Scientist: The target is a HEPN AbiU2-like domain-containing protein from Burkholderiales, possibly just one domain of it.

Its sequence is: MASFDEVGFLSDDLEGWQTAARELFAGPFEFAGRANEMGMRMRKAFDLNELREEVKWAIAGFVRALGAFQGGILMASRGALPEARALARLCTESVIVTAGLAKVEGTLERLREDDAAHDLGVCNRVLELNGNDAGDERLEIFRRRKAEIEAQYDRPRSLKLATLAHESDLTLLYELSYRFTSGNGAHATLGAFVRHMREGIDGEPDAYFFGPDTSDMASTLLCANAAAIHLINLAVDSMGLGEFNAERGDLTLHWNILRPDLEAASAAEGLD

The starting nanobody is: EVQLVESGGGLVQAGGSLRLSCVASGITSTIKHIAWYRQPPGNERDWVATINDKHKLFADSVKGRFTVSRDNAKNTLYLQMNSLEPEDTATYYCWDGERLIWGQGTLVTVSS

The two are predicted to dock like this:
Amino acid sequence: MASFDEVGFLSDDLEGWQTAARELFAGPFEFAGRANEMGMRMRKAFDLNELREEVKWAIAGFVRALGAFQGGILMASRGALPEARALARLCTESVIVTAGLAKVEGTLERLREDDAAHDLGVCNRVLELNGNDAGDERLEIFRRRKAEIEAQYDRPRSLKLATLAHESDLTLLYELSYRFTSGNGAHATLGAFVRHMREGIDGEPDAYFFGPDTSDMASTLLCANAAAIHLINLAVDSMGLGEFNAERGDLTLHWNILRPDLEAASAAEGLD
Amino acid sequence: EVQLVESGGGLVQAGGSLRLSCVASGITSTIKHIAWYRQPPGNERDWVATINDKHKLFADSVKGRFTVSRDNAKNTLYLQMNSLEPEDTATYYCWDGERLIWGQGTLVTVSS
Repeated sequence: MASFDEVGFLSDDLEGWQTAARELFAGPFEFAGRANEMGMRMRKAFDLNELREEVKWAIAGFVRALGAFQGGILMASRGALPEARALARLCTESVIVTAGLAKVEGTLERLREDDAAHDLGVCNRVLELNGNDAGDERLEIFRRRKAEIEAQYDRPRSLKLATLAHESDLTLLYELSYRFTSGNGAHATLGAFVRHMREGIDGEPDAYFFGPDTSDMASTLLCANAAAIHLINLAVDSMGLGEFNAERGDLTLHWNILRPDLEAASAAEGLD
Repeated sequence: EVQLVESGGGLVQAGGSLRLSCVASGITSTIKHIAWYRQPPGNERDWVATINDKHKLFADSVKGRFTVSRDNAKNTLYLQMNSLEPEDTATYYCWDGERLIWGQGTLVTVSS
């Protein structure tokens, strides 16, 4: 139907390219497929009876992380690497929050306080942008929410993801994600924009790249797959899915064989 | 202004070989992402191969039979086509994925 040249990554004509890319990176894509298949079965296996409230929220976090993982793999397979890295970051962040909910006492209340801090910031910005007009009835929902938060908290504290990662024994996963998103996959910055620019002889841009890319594929798949294996381990070890323990062991063996080669390939990308 | 010019097309018997060239002019730097496409008669343009600064990728229909290479001194990309089949008959285009420009195409006809 419409070609990549006409509609970009929304095109139906990437199937050949996707097949070739999956073959070139067969190891990490095969692992991703196995992790995904297990994650999909785990999603159906959670026993919803008599769970602690924190675990119920952790199951929602599991589902969110699984979706972000799938989105990251879909984007990677199409060569949309900045987008894949953003979704791999979201997957990692969801794993860390899920781990906190499953393993760290008090996490749910800390997350509620974090939400309140965010909401207060939003309320303050909306009210300021509208001149803090006390007579504007459209602003009443924001004034009410602000008052509720201030009645509940003297000063609601944000929860730093790095702190939760440390408490959840996931510091290395967090640091891996941070390293790859320092290229700003999640944020619109000049550093992120430079990746699309090509400079001519005079140092001025003479081209802007838009197309399927493999140049950061190894590091992208490393980040996504690391998040996926941690999610699966968390579900087995801390979320009541011990029935998957033998299968998780086999997947972990697969990861341990794959990871060194994928890490080496990822490091080689950075040398250029 | 950047231009891509393909050459090397022609008539060849099945089982034969051809080497296509794509010469880039008006460029001040090496093209890092460049591809070959082909358009069979009466059909849409299909992806054939990509070369970038790290990898070479090939469509399944040509894998093992086609290779790509480049000569940076001549700003030229090559498509070496071996073991040609009648199904390879098409107009072959070179595409610069960095500047989003196409060459004019070169016709390859493979007779049975």

Numbering is sequential along each chain, with no antibody scheme. Where is the site?

Colleague: It spans a target helix carrying W17, A20 and L24, and the strands and loops from R198 to S215. All structures and binding effects here are computed by prediction, and none is measured. Mutations are always in the nanobody, and each mutant is built on and compared with the incumbent, the best design so far.

Scientist: What about K to R at position 54 with G to Q at 97? In CDR2, K54 rests on target S215; in CDR3, G97 grazes target F209 and F210.

Colleague: This is a better predicted binder and becomes the incumbent. R54 keeps S215 and hydrogen bonds to the target backbone at A268 and E269, while Q97 packs on F209. Both longer side chains may help.

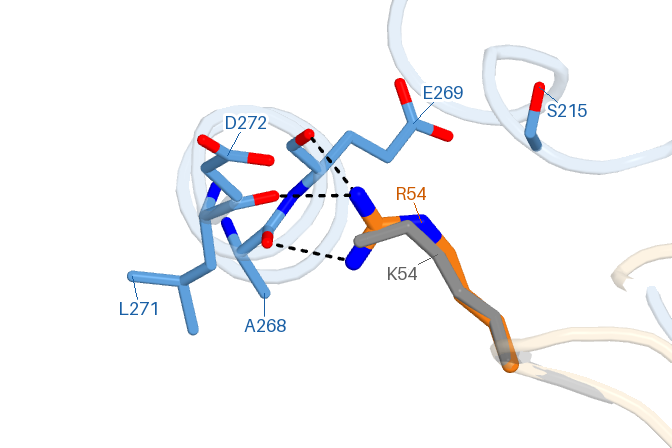
K54R near target S215, A268 and E269, with the old side chain gray, the new one orange and target residues blue. Dashes in these pictures mark polar contacts in a single prediction; the description keeps to bonds found in a majority of the models.

Scientist: And T to V at 50 with R to H at 99? T50 brushes target W17, while R99 forms a salt bridge with target D206 and lies against A207.

Colleague: Computed binding goes down sharply, and no reliable pose emerges. Histidine is shorter and mostly uncharged, so it may lose the bridge, but valine could share the blame.

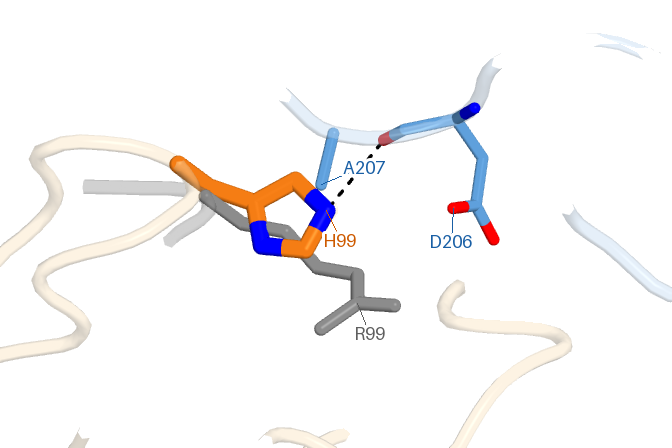
R99H beside target D206 and A207.

Scientist: Suppose we take R to G at 54 and H to G at 55. R54 has those backbone bonds; H55 packs on target L24, F25 and T214, hydrogen bonding to the threonine.

Colleague: That is predicted to be very harmful, with no dependable placement. Two glycines remove the contacting side chains and probably loosen CDR2.

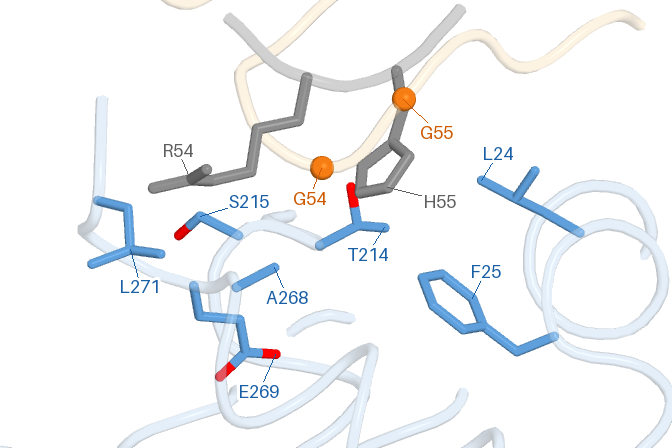
R54G and H55G near target L24, F25, T214 and E269.

Scientist: What does R to I at 99 do alone, at the contact with target D206 and A207?

Colleague: It gives a poorer predicted binder. Isoleucine still touches A207 but cannot pair with D206. Nanobody D96 gains a salt bridge to target R198, while nanobody H33 loses its hydrogen bond to target D213. Position 99 seems to need more than packing.

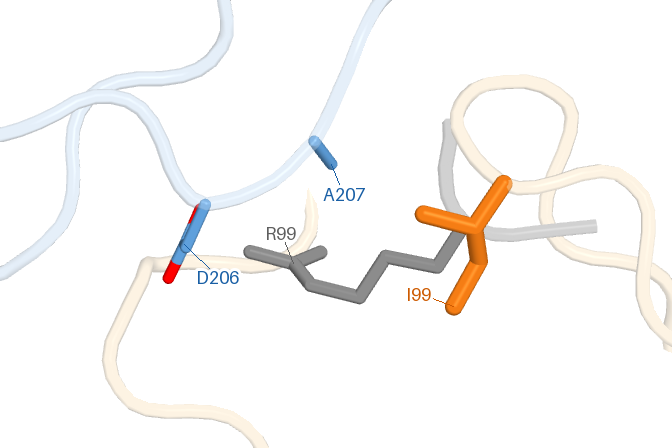
R99I beside target D206 and A207.

Scientist: How about T to S at 50, R to L at 54 and L to V at 57? T50 skims target W17, R54 bonds to the target backbone, and L57 covers target W17, A20, A21, L24 and T214.

Colleague: Computed binding goes down, and the pose is uncertain. Leucine's side chain cannot hydrogen bond, and valine may be too short for the helix face, though no single cause is isolated.

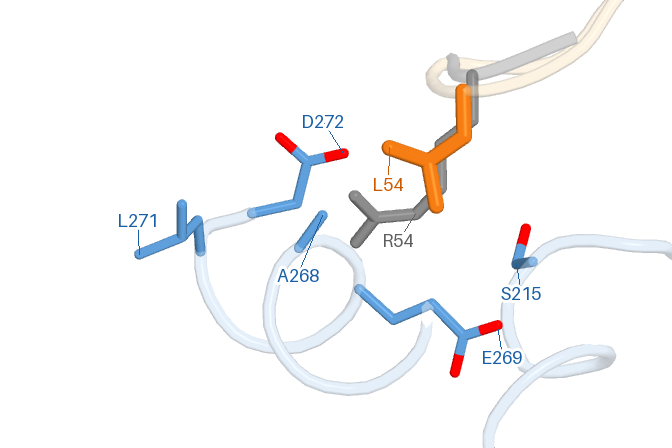
R54L near target S215, A268 and E269.

Scientist: Take W to Y at 95 together with R to I at 99. W95 in CDR3 lightly touches target F4 and D5; R99 pairs with target D206.

Colleague: The pair is predicted to be harmful. Y95 hydrogen bonds to D5, and nanobody S29 to target R198, but the D206 bridge and the bond from nanobody H33 disappear again. Tyrosine does not rescue the isoleucine.

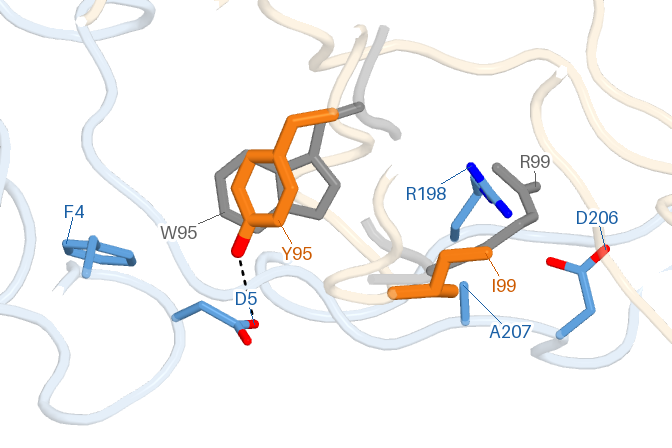
W95Y and R99I with target F4, D5, D206 and A207.

Scientist: And S to Y at 29, T to R at 30 and H to N at 55? In CDR1, S29 grazes target E199 and T30 has no stable contact; H55 sits on target L24, F25 and T214.

Colleague: This mutant is a poorer predicted binder. Y29 hydrogen bonds to target D206, and R30 finds no steady partner. N55 keeps L24 and the T214 bond but loses packing on F25 and T214, suggesting that histidine's ring matters.

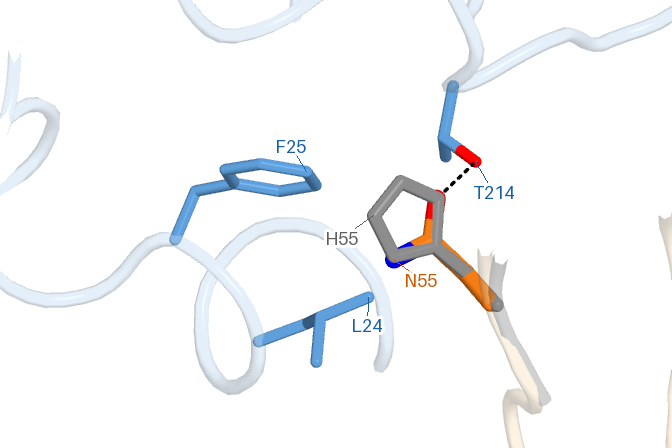
H55N beside target L24, F25 and T214.

Scientist: What of I to A at 34 with N to D at 52? I34 makes no lasting target contact, and N52 hydrogen bonds to target T214.

Colleague: Computed binding goes up, so both carry forward. D52 bonds to T214's backbone as well as its side chain, which may outweigh sitting near acidic target D213. A34 still has no steady contact, but could act through loop shape.

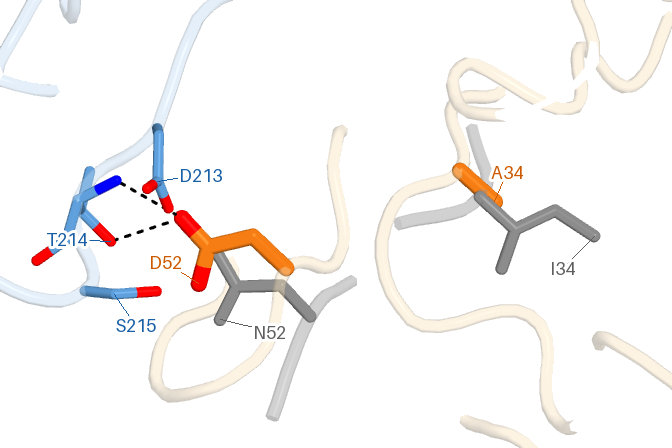
N52D and I34A, with target D213, T214 and S215.

Scientist: Then H to D at 55 alone, where the ring meets target L24, F25 and T214?

Colleague: It is a far poorer predicted binder. D55 retains L24 and T214, hydrogen bond included, but loses F25. A carboxylate probably suits this greasy patch badly, especially near nanobody D52.

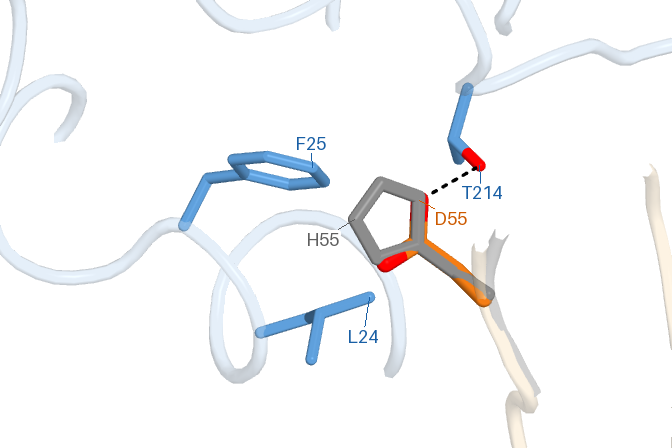
H55D beside target L24, F25 and T214.

Scientist: Consider H to Q at 33, L to M at 57 and E to Y at 98. H33 touches target F209 and D213, L57 lies on the target helix, and E98 packs on target F209 and forms a salt bridge with R198.

Colleague: Computed binding drops steeply, leaving no trustworthy pose. Three contact points change together, so the cause is unresolved.

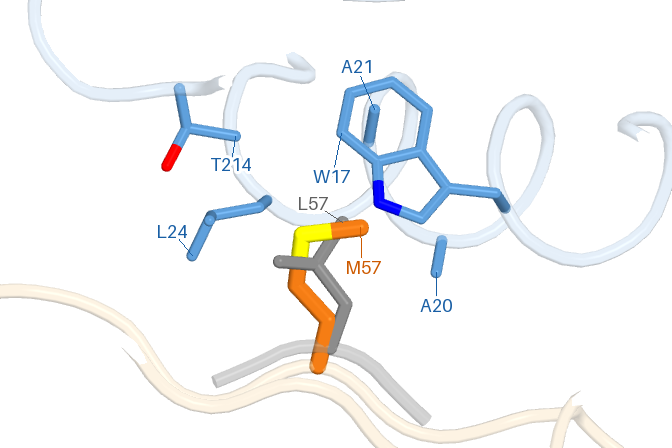
L57M near target W17, A20, A21 and L24.

Scientist: What about D to L at 52 and L to I at 57? D52 hydrogen bonds to target T214; L57 contacts target W17, A20, A21 and T214.

Colleague: Together they are predicted to be very harmful. L52 only packs on T214, and I57 trades A21 and T214 for L24. The lost hydrogen bonds are a plausible cause, as is isoleucine's different branching.

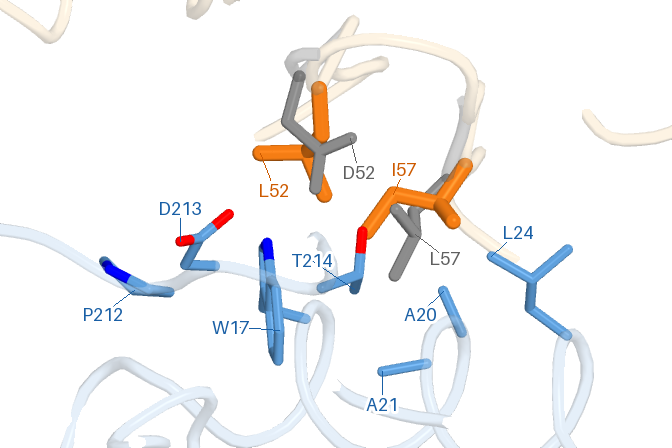
D52L and L57I with target W17, A20, L24 and T214.

Scientist: And F to Y at 58, E to Y at 98 and L to E at 100? F58 brushes target A20, E98 pairs with target R198, and L100 has no regular partner.

Colleague: The set is predicted to be harmless but no help, so the incumbent stays. Y58 still only brushes A20, and E100 lands near acidic target D5. Y98 packs on target R198, A207 and F209, perhaps making up for the salt bridge.

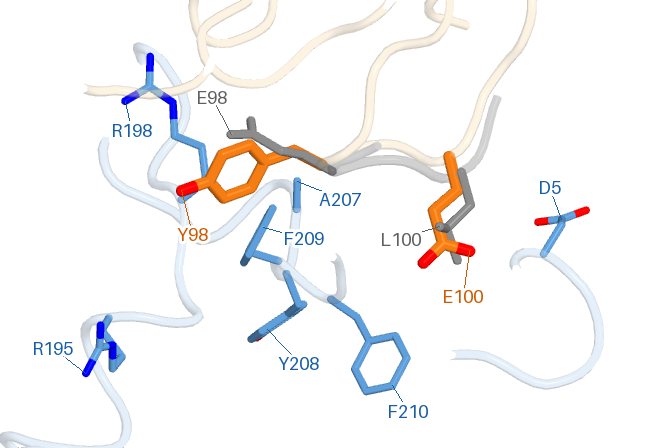
E98Y and L100E with target D5, R198, A207 and F209.

Scientist: Now D to H at 52, L to W at 57 and E to Q at 98? These hold target T214, the helix and R198, respectively.

Colleague: The result is a much poorer predicted binder without a credible pose. Since losing E98's charge can be tolerated, I suspect the bulky rings at 52 and 57.

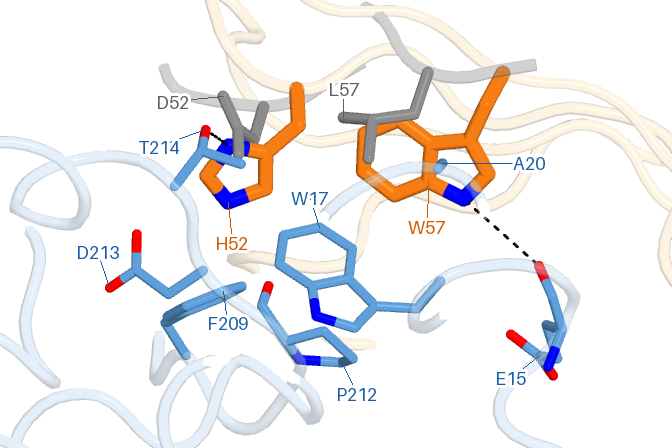
D52H and L57W near target W17, A20, D213 and T214.

Scientist: What happens with just L to S at 100, where leucine has no steady contact?

Colleague: It is predicted to be helpful and joins the incumbent. S100 hydrogen bonds to target D5. A small hydroxyl probably suits that acidic neighbor better than a hydrocarbon does.

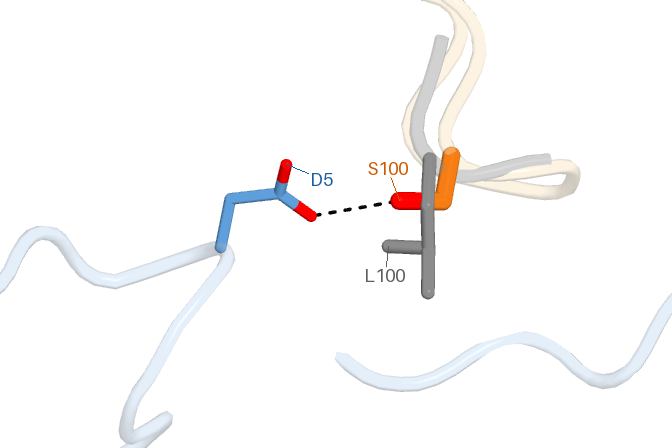
L100S beside target D5.

Scientist: How about T to W at 50, D to R at 53 and F to Y at 58? T50 and F58 skim target W17 and A20, and D53 sits near target D272, a like charge.

Colleague: Computed binding goes up, and all three are kept. W50 packs on target W17, D213 and T214, apparently filling spare room. R53 only grazes D272 but removes the likely repulsion, and Y58 stays peripheral. Nanobody Q97 also gains a bond to target F210's backbone. The credit cannot be divided.

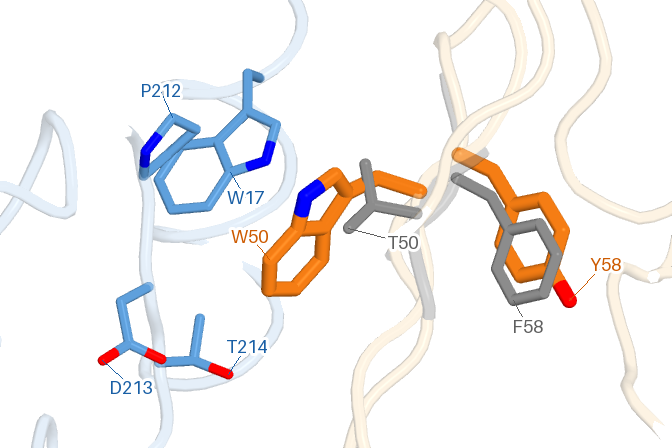
T50W and F58Y, with target W17, D213 and T214.

Scientist: And S to H at 100? In this incumbent, serine only just reaches target D5.

Colleague: That makes a poorer predicted binder. H100 bonds to target Y208's backbone and packs on F210, but nanobody E98 loses target F209, and framework E44 and W102 lose their bonds to target M1 and D5. The ring may displace its neighbors.

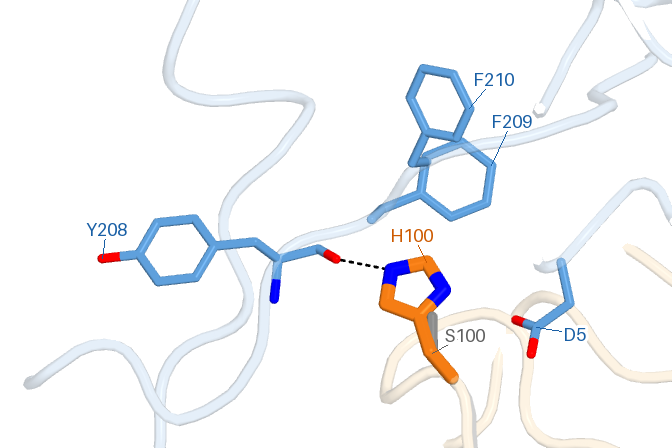
S100H near target D5, Y208 and F210.

Scientist: What about L to R at 57, Y to Q at 58 and R to L at 99? L57 covers target W17, A20, A21 and L24, Y58 grazes A20, and R99 pairs with target D206.

Colleague: Computed binding falls a long way. R57 gains a salt bridge to target E23 but keeps only A20 of the old patch, Q58 has no steady contact, and L99 loses the D206 bridge. Nanobody W47 also leaves W17. The new ion pair seemingly cannot offset those losses.

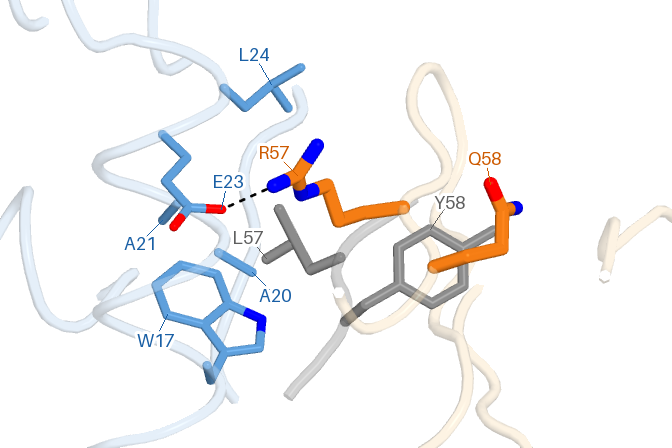
L57R and Y58Q near target W17, A20, E23 and L24.

Scientist: Which design is best overall?

Colleague: The incumbent carrying I34A, T50W, N52D, D53R, K54R, F58Y, G97Q and L100S. It is a far better predicted binder than the start, with a confidently modelled interface.

Its sequence is: EVQLVESGGGLVQAGGSLRLSCVASGITSTIKHAAWYRQPPGNERDWVAWIDRRHKLYADSVKGRFTVSRDNAKNTLYLQMNSLEPEDTATYYCWDQERSIWGQGTLVTVSS

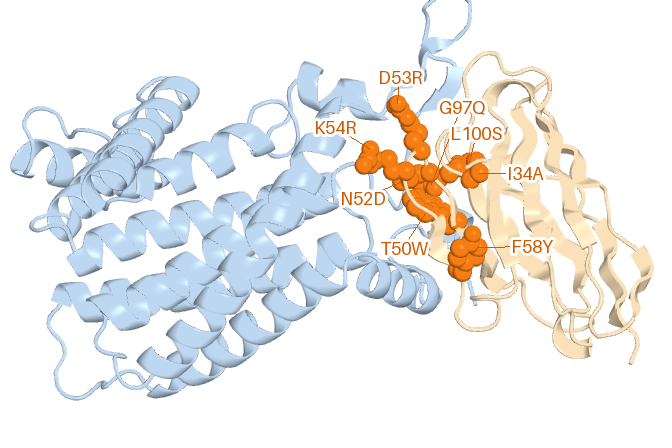
The final complex, with the target pale blue, the nanobody pale orange and changed side chains as orange spheres.

Scientist: So what does this target want?

Colleague: The predictions favor hydrophobic cover for the target helix around W17, from nanobody W47, W50 and L57, with H55's ring against target L24 and F25. They favor hydrogen bonds to target T214 from nanobody D52 and H55, and nanobody H33 and Q97 against target F209. Arginine suits nanobody position 99, opposite target D206, and 54, which ends up paired with target D272. Position 100 does best small and polar, while 98 appears more tolerant.

They argue against aspartate at 55, isoleucine at 99 and histidine at 100. Replacing L57 or D52 also looks risky, though those changes always come with other mutations. A new contact is seldom favored when it costs established ones.